A glutamate on a helix sits at the heart of this site, with a second glutamate, an aspartate and a phenylalanine close by. The target is a Halobacterial output domain-containing protein from Halobacteria, and the binder is an antibody Fv.

Target sequence: MTTPSTRVVEAVAEFRDVDPAELPPLYDVVDPDALDALFDSTGTSSSRREGTVEFVYAGIFVRVDASGGVELTSAADPE

Starting design: VH: QVQLQQSGPELVKPGASVKISCKASGYTFTTRSISWVKQRPGEGPEWIGRIQPLEGKTSSTGKFKDKATLTADKSSNTAYIHLSSLTSEDSAVYFCARKQFSFSPDYWGQGTTLTVSS VL: DIQMTQSPASLSASVGEAVTITCRLSENANNYVAWYQQKQGKSPQLLVYRADDLEEGVPSRFSGSGSGTQFSLKINSLQPEDFGTYYCQHSSVRLSTFGGGTKLEIK

Predicted starting complex, target first:
């Protein structure tokens, strides 16, 4: 099962065109264990009403929704 | 739902060029790279390259660097592959595919058949 | 560049059997290995990504495993819809490579 924190790092690595190991640590901007704990073992937050987590990571605006979906936009080039 | 709609089949003569389009919908186009894949009849898929639409960054295998040029138009949510100096070896189905987590394609276009015939 | 050797090239099996397809990389790599099923005339369909993560909607009879240089796709209790061609793929942010394929046929 892919955790939300792993999905974020991989998505941002693709967006920034760098290997994941070259990114700054995710914990610099969000607690990865806390982010992952928003979802049960099935990778969804089915017992919660709604909610999103939003932050800027490596210059990218990141949104993680209650289903564990990851959405990115460039903070420098918002479309 | 994510959808990648490719342009229709092409029949061209050797030496010509062709441009195949891949229109994306159902997600924010600039957030994921688009890969291009070639598949000749009876053969497995062959990865050509990818484009990151936000900044237009590309990468491709050496085999295709002088054959294929990848571009994207953010205003129309469309990726393109331009194939030049066509020969019969270029006859194939060409797919576009959206890259997802783990850098693997998750959604594929329907394919565009290119036939290069004299 | 990473070379991928997929085996076997073809495989015959009966409905209800289990099969294993392997993919070997020319060098130790991260776990960004995916598996696809392709029906004749159709686009490839993602089954497994990151070596052992099952894509949403894929039946649990499919499983992936492996690390380093060897990766496997296992199909338990084959169904009629599972016959087709299977491909492994290794991907990095910038480059990707497919294996040569395994044609899975009804016995």
């Amino acid at each position: 099962m892919t955790t939300p924190s792993t999905r974020v790092v991989e998505a941002v690595a693709e967006f920034r065109d760098v290997d994941p190991a070259e990114l700054p640590p995710l914990y610099d901007v969000v607690d990865p264990d806390a982010l992952d704990a928003l979802f049960d073992s099935t990778g969804t937050s089915s017992s919660r009403r709604e909610g999103t987590v939003e932050f800027v990571y490596a210059g990218i605006f990141v949104r993680v929704d209650a289903s564990g979906g990851v959405e990115l936009t460039s903070a420098a080039d918002p479309e | 739902q994510v959808q990648l709609q490719q342009s229709g089949p092409e029949l061209v003569k050797p030496g010509a060029s062709v441009k195949i389009s891949c229109k994306a919908s159902g997600y924010t186009f600039t957030t994921r790279s688009i890969s291009w894949v070639k598949q000749r009849p009876g053969e497995g898929p062959e990865w050509i390259g990818r484009i990151q639409p936000l900044e237009g960054k590309t990468s491709s295998t050496g085999k295709f660097k002088d054959k294929a040029t990848l571009t994207a138009d953010k205003s129309s949510n469309t990726a393109y592959i331009h194939l030049s100096s066509l020969t019969s070896e270029d006859s194939a189905v060409y797919f576009c595919a959206r890259k997802q987590f783990s850098f693997s394609p998750d959604y594929w276009g329907q394919g565009t058949t290119l036939t290069v015939s004299s | 560049d990473i070379q991928m050797t997929q085996s076997p090239a073809s495989l015959s099996a009966s409905v209800g059997e289990a099969v294993t397809i392997t993919c070997r990389l020319s060098e130790n790599a991260n776990n960004y290995v995916a598996w696809y099923q392709q029906k004749q005339g159709k686009s490839p369909q993602l089954l497994v990504y990151r070596a052992d993560d099952l894509e949403e909607g894929v039946p649990s009879r499919f499983s992936g495993s492996g690390s380093g240089t060897q990766f496997s796709l296992k199909i338990n209790s084959l169904q009629p819809e599972d016959f087709g061609t299977y491909y492994c793929q290794h991907s990095s942010v910038r480059l990707s490579t497919f294996g040569g394929g395994t044609k899975l046929e009804i016995k």

All structures and binding changes here are computed predictions, unconfirmed by measurement. Antibody residues are marked HC (heavy chain) or LC (light chain) and numbered sequentially along each chain; unmarked residues belong to the target.

Initially, Glu14 forms a salt bridge with HC Lys99, Glu10 with LC Arg50, and Asp17 with HC Arg50 and LC Arg94. Each step modifies the best design so far, the current lead.

Step 1 is HC p.Leu54Tyr in CDR-H2, where the leucine rests against Phe15 and Ser74. Predicted binding improves, and this becomes the current lead. The tyrosine contacts Phe15 and Ala75, and its broad ring may suit the aromatic Phe15 better. Meanwhile, Glu14 switches its salt bridge from HC Lys99 to HC Arg50, and LC Arg94 gains a hydrogen bond to the Asp17 backbone.

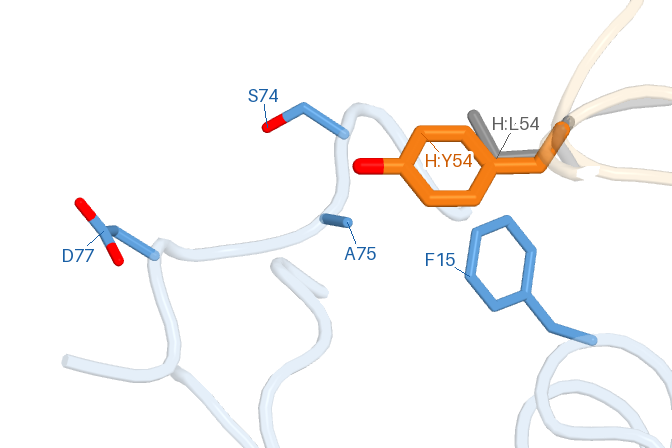
HC p.Leu54Tyr, with the old side chain gray, the new one orange, and target residues Phe15, Ser74, Ala75 and Asp77 blue. The close-ups each come from a single predicted structure, whose polar contacts are dashed; the text counts only contacts that most of the models share.

Step 2 pairs HC p.Thr31Ser, at a CDR-H1 contact with Leu72, with HC p.Ser102Thr, where the CDR-H3 backbone hydrogen-bonds to Glu10. The computed change in binding is a large decrease. The antibody cannot be placed reliably, so contacts cannot explain the loss or single out either substitution.

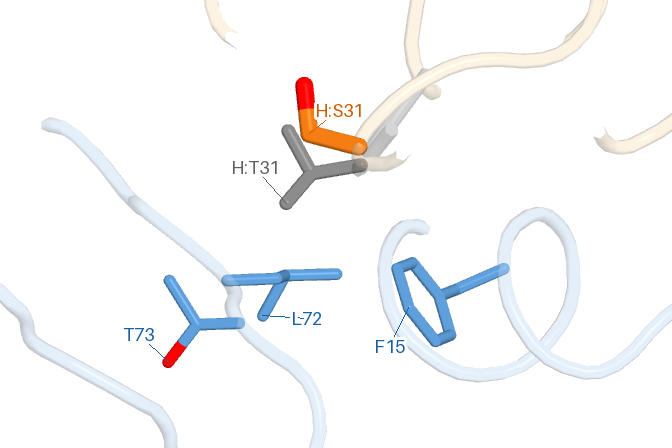
HC p.Thr31Ser near Phe15, Leu72 and Thr73.

Step 3 models HC p.Thr30Met, replacing a CDR-H1 threonine that grazes Phe15. It appears to leave predicted binding unaffected. The methionine finds no lasting partner, while a hydrogen bond gained between HC Tyr54 and Ser74 may offset one lost between HC Ser102 and Glu10.

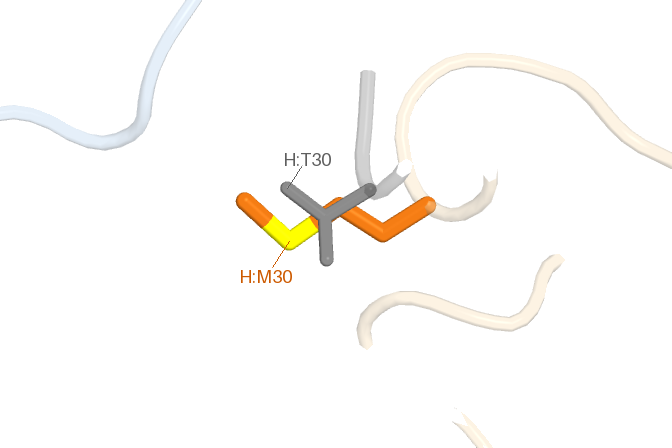
HC p.Thr30Met, with no target residue close enough to draw.

Step 4, HC p.Arg32Gly, removes a CDR-H1 side chain that brushes Ala11, Glu14 and Val70. Binding is expected to persist about unchanged. Glycine makes no stable contact, though HC Lys99 regains its bridge to Glu14. The arginine probably contributes little overall.

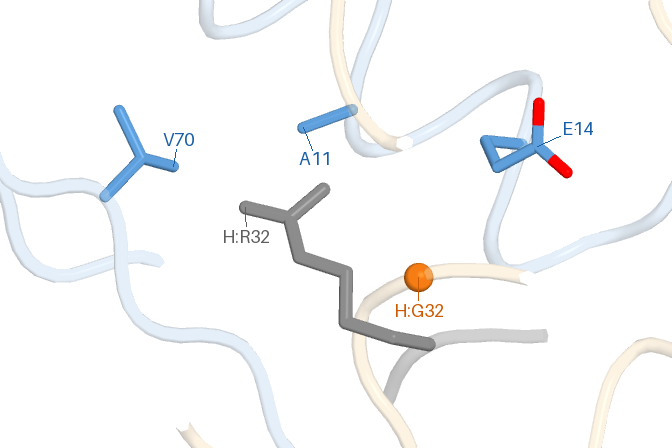
HC p.Arg32Gly beside Ala11, Glu14 and Val70.

Step 5 combines HC p.Lys99Arg, at a CDR-H3 lysine just reaching Glu14, with LC p.Asp52Ser, at a CDR-L2 position without a steady partner. Relative to the current lead, the pair is predicted to bind about the same. The arginine bridges to Glu14 as HC Arg50 lets go, apparently an even trade, and the serine stays unengaged.

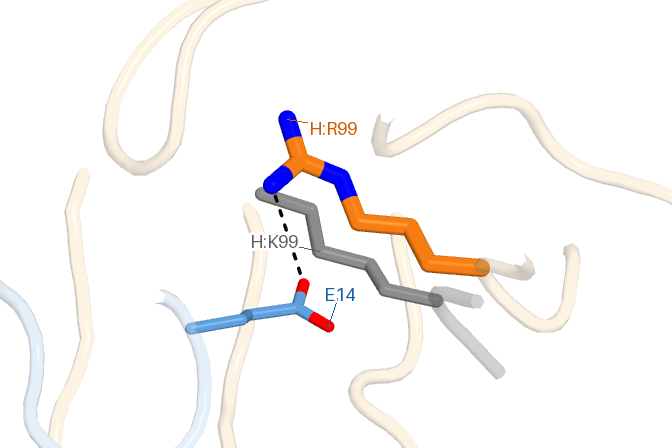
HC p.Lys99Arg next to Glu14.

Step 6 applies HC p.Thr31Val to the threonine lying against Leu72. The change seems to do nothing to modeled binding. Valine has a similar branched shape and keeps the contact, suggesting that the hydroxyl is dispensable in this design.

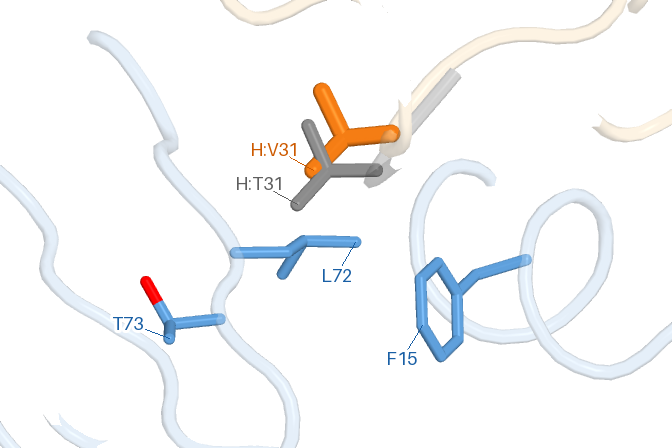
HC p.Thr31Val with Phe15, Leu72 and Thr73.

Step 7 brings HC p.Phe101Tyr and HC p.Phe103Val to CDR-H3. The first ring leans on Arg7, and the second on Glu10, Glu14 and Pro20. Predicted binding afterward is sharply reduced, and no trustworthy complex emerges. Valine may be too small to cover that stretch of the target, but the two substitutions are not tested separately.

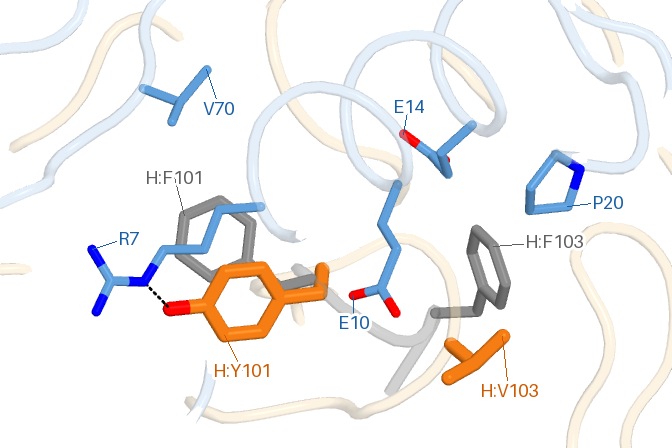
HC p.Phe101Tyr and HC p.Phe103Val among Arg7, Glu10, Glu14, Pro20 and Val70.

Step 8, HC p.Phe101Trp, changes only the ring against Arg7. The computed change in binding is an increase, making this the current lead. Tryptophan keeps Arg7 and also reaches Val70, so its larger ring system plausibly buries more surface between helix and strand.

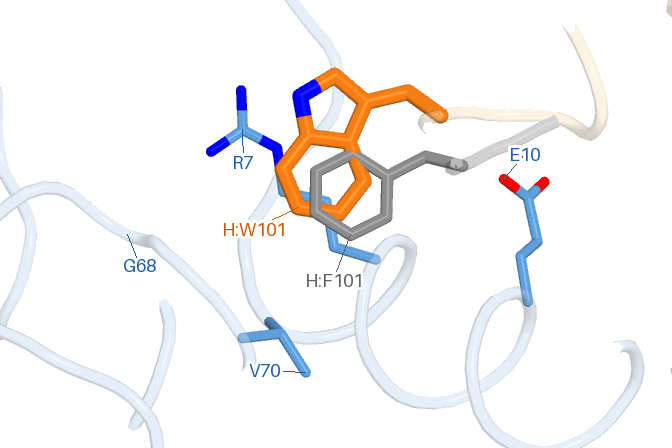
HC p.Phe101Trp with Arg7, Glu10, Gly68 and Val70.

Step 9 models HC p.Thr28Tyr, at a CDR-H1 position with no consistent target contact. Predicted binding appears unaffected. The tyrosine only skims Glu71, and new packing elsewhere, HC Lys99 against Glu14 and LC Arg50 against Thr2, seems to add little.

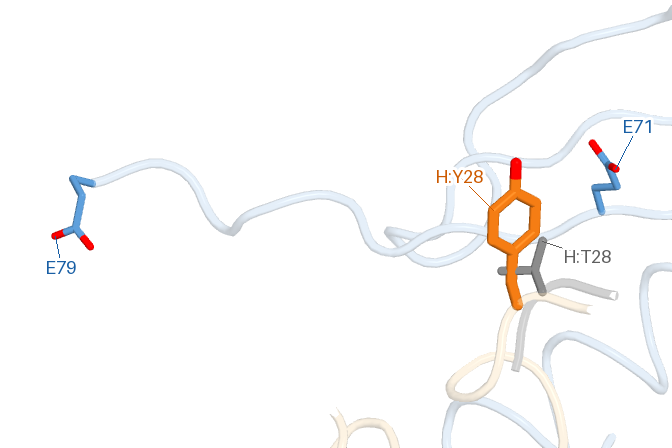
HC p.Thr28Tyr near Glu71 and Glu79.

Step 10 joins HC p.Thr30Lys to the reversion HC p.Tyr54Leu. The threonine grazes Phe15, while the tyrosine now lies against Phe15 and Ser74. With both applied, binding is expected to weaken. Lysine finds no partner, leucine retains only Phe15, and losses elsewhere include the hydrogen bond from LC Tyr32 to Glu10. Given step 1, the missing tyrosine is the likelier cause.

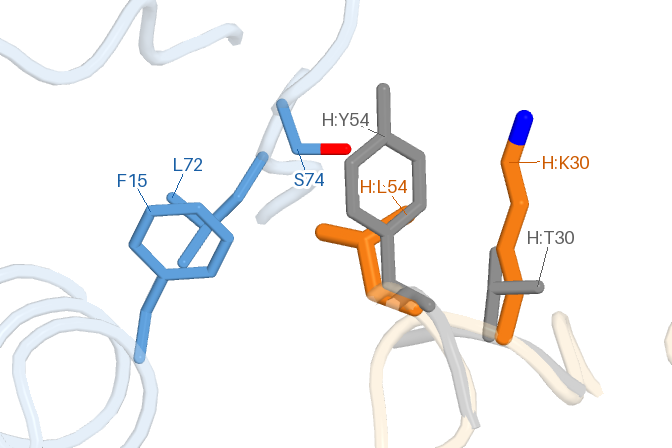
HC p.Tyr54Leu and HC p.Thr30Lys near Phe15, Leu72 and Ser74, with the old binder laid onto the new pose.

Step 11 makes HC p.Arg32Tyr and HC p.Gln100Gly. In the current lead, the arginine hydrogen-bonds to the Val70 backbone, and the CDR-H3 glutamine has no regular contact. The pair is predicted to bind better, and both substitutions carry forward. The tyrosine merely brushes Val70 and the glycine stays out of contact, but their neighbors gain: HC Thr28 meets Glu71, HC Thr31 hydrogen-bonds to the Leu72 backbone, and HC Ser33 presses against Glu14. CDR-H1 may be settling closer, though neither substitution can be credited alone.

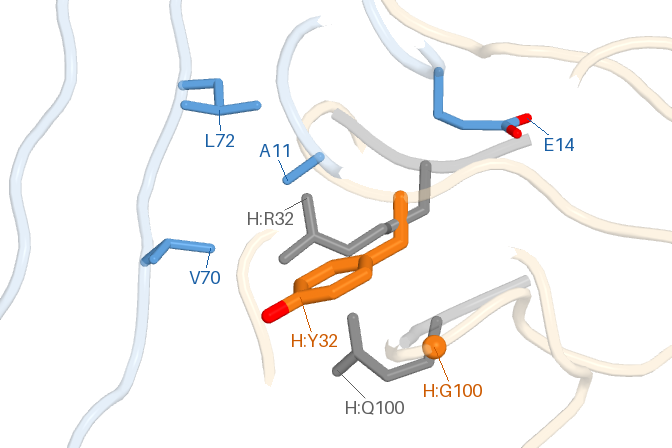
HC p.Arg32Tyr and HC p.Gln100Gly with Ala11, Glu14, Val70 and Leu72.

Step 12 tries HC p.Thr31Ser alone, where threonine now touches Glu71 and Leu72 and bonds to the latter's backbone. The change seems to make no difference to predicted binding. Serine gives up the packing but keeps the hydrogen bond, which may suffice. This casts suspicion on HC p.Ser102Thr in step 2, although the surrounding design has since changed.

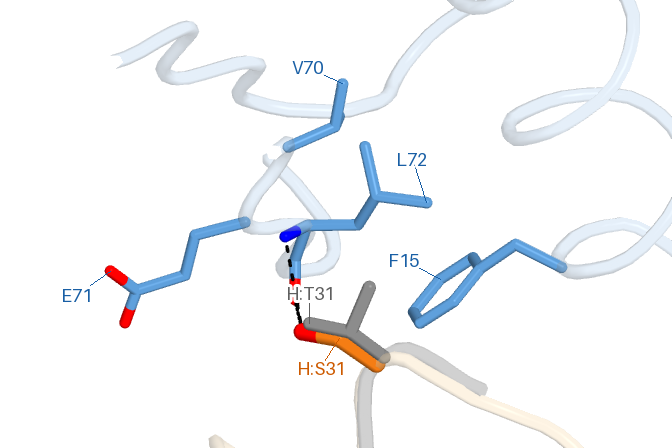
HC p.Thr31Ser beside Phe15, Val70, Glu71 and Leu72.

Step 13 isolates LC p.Asp52Ser, whose aspartate has no stable hold on the target. Modeled binding afterward is essentially unchanged. Serine makes no lasting contact either, so this position likely lies outside the working interface.

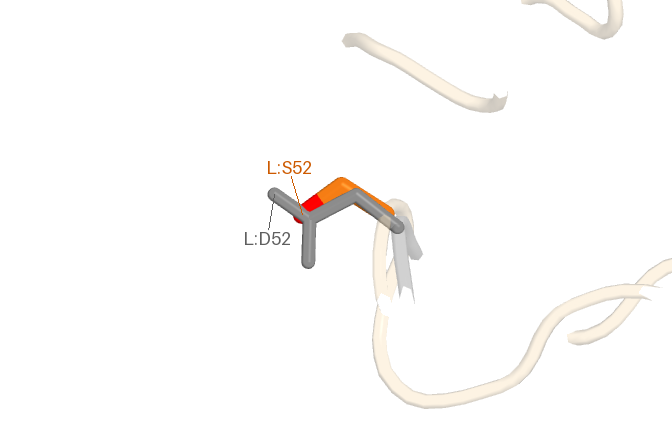
LC p.Asp52Ser, with no target residue near enough to show.

Step 14 combines HC p.Tyr32Asp with HC p.Tyr54Leu. The first tyrosine skims Val70, while the second covers Phe15, Thr73 and Ser74 and hydrogen-bonds to the Ser74 backbone. The predicted change in binding is a steep decrease, with no dependable structure to inspect. Leucine's side chain cannot form that bond, and aspartate may be repelled by the acidic site, so both could contribute.

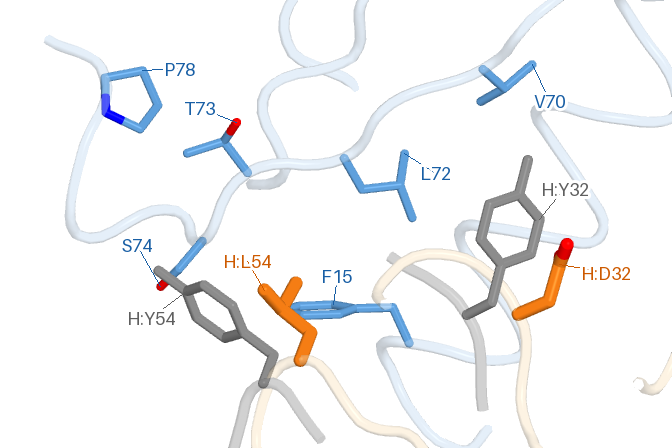
HC p.Tyr54Leu and HC p.Tyr32Asp with Phe15, Val70, Leu72, Thr73 and Ser74.

Step 15 models HC p.Thr31Ser, at the contact with Glu71 and Leu72, together with LC p.Asp52Ser, at the unengaged aspartate. Computed binding appears unaffected, as it does with each alone. HC Ser31 keeps both the Glu71 packing and the Leu72 backbone bond, probably preserving what matters.

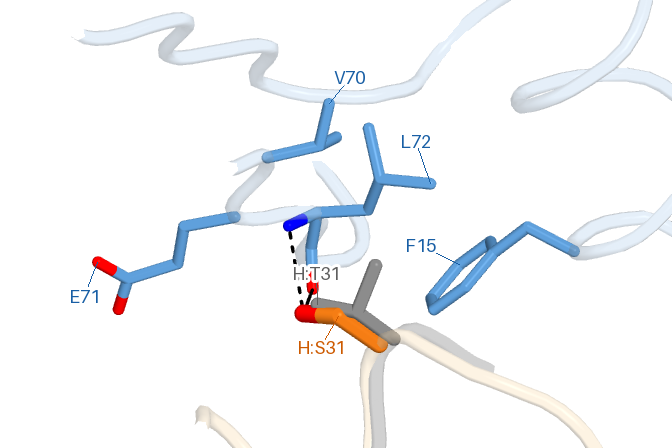
HC p.Thr31Ser among Phe15, Val70, Glu71 and Leu72.

Step 16 introduces HC p.Lys57Tyr, where a CDR-H2 lysine lies against Asp17, and HC p.Ser102Arg, where serine hydrogen-bonds to Glu10. With these applied, binding is expected to weaken greatly. The resulting placement is too uncertain to reveal why. Arginine may crowd a spot suited to serine despite its complementary charge, or the lost charge beside Asp17 may matter.

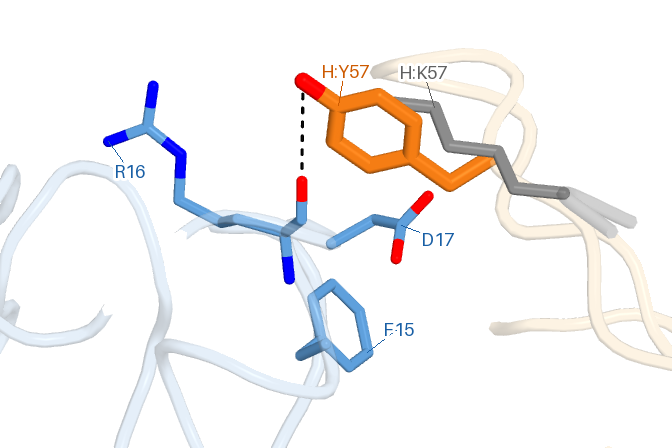
HC p.Lys57Tyr near Phe15, Arg16 and Asp17.

Step 17 couples HC p.Lys99Tyr with LC p.Val93Met. The lysine now forms a salt bridge with Glu14, and the CDR-L3 valine nestles against Ala13, Glu14 and Asp17. Relative to the current lead, the pair is predicted to bind far worse, and no convincing complex forms. Losing the bridge or squeezing in a longer side chain could each be responsible.

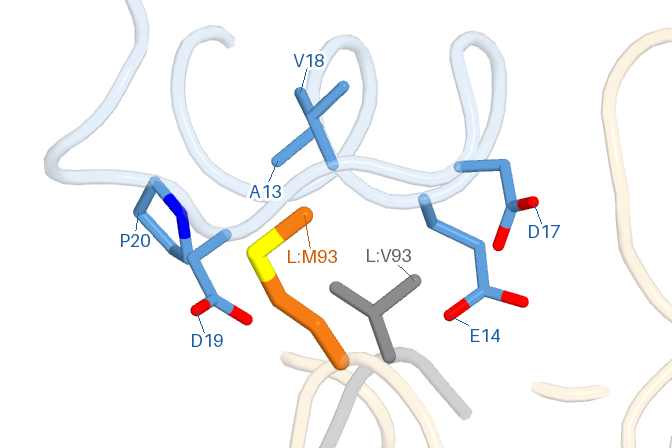
LC p.Val93Met near Ala13, Glu14, Asp17 and Pro20, with the variant laid onto the earlier design's pose.

The best design overall comes from step 11 and carries HC p.Arg32Tyr, HC p.Leu54Tyr, HC p.Gln100Gly and HC p.Phe101Trp. It is predicted to bind far better than the start, with moderate confidence in its interface.

Final design: VH: QVQLQQSGPELVKPGASVKISCKASGYTFTTYSISWVKQRPGEGPEWIGRIQPYEGKTSSTGKFKDKATLTADKSSNTAYIHLSSLTSEDSAVYFCARKGWSFSPDYWGQGTTLTVSS VL: DIQMTQSPASLSASVGEAVTITCRLSENANNYVAWYQQKQGKSPQLLVYRADDLEEGVPSRFSGSGSGTQFSLKINSLQPEDFGTYYCQHSSVRLSTFGGGTKLEIK

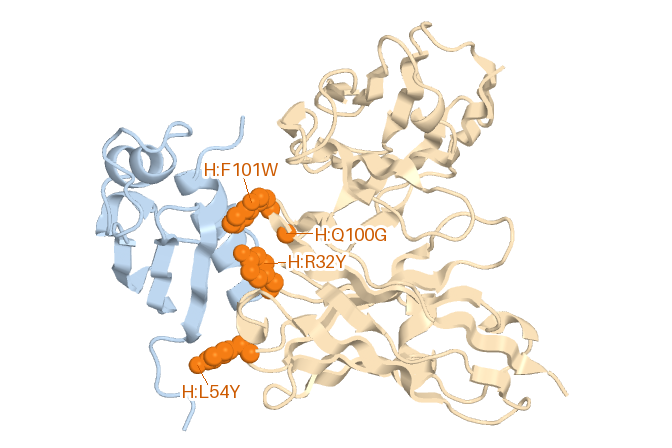
The whole final complex, with the target pale blue, the binder pale orange, and side chains that differ from the start as orange spheres.

For this target, the predictions favor positive charges around the acidic patch: HC Arg50 and HC Lys99 at Glu14, HC Arg50 and LC Arg94 at Asp17, and LC Arg50 at Glu10. They also favor large aromatic side chains on either side of it. The clearest evidence, from single substitutions, supports HC Tyr54 against Phe15 and HC Trp101 across Arg7 and Val70. HC Tyr32 and HC Gly100 are favored as a pair, while HC position 31 accommodates small side chains beside Leu72.

The predictions argue against shrinking HC Phe103, enlarging HC Ser102 or LC Val93, putting an acid at HC position 32, or replacing HC Lys57 or HC Lys99 with tyrosine, though each warning rests on paired substitutions. The changes tried at HC positions 28 and 30 and LC position 52, on or beyond the rim of the interface, offer no predicted gain.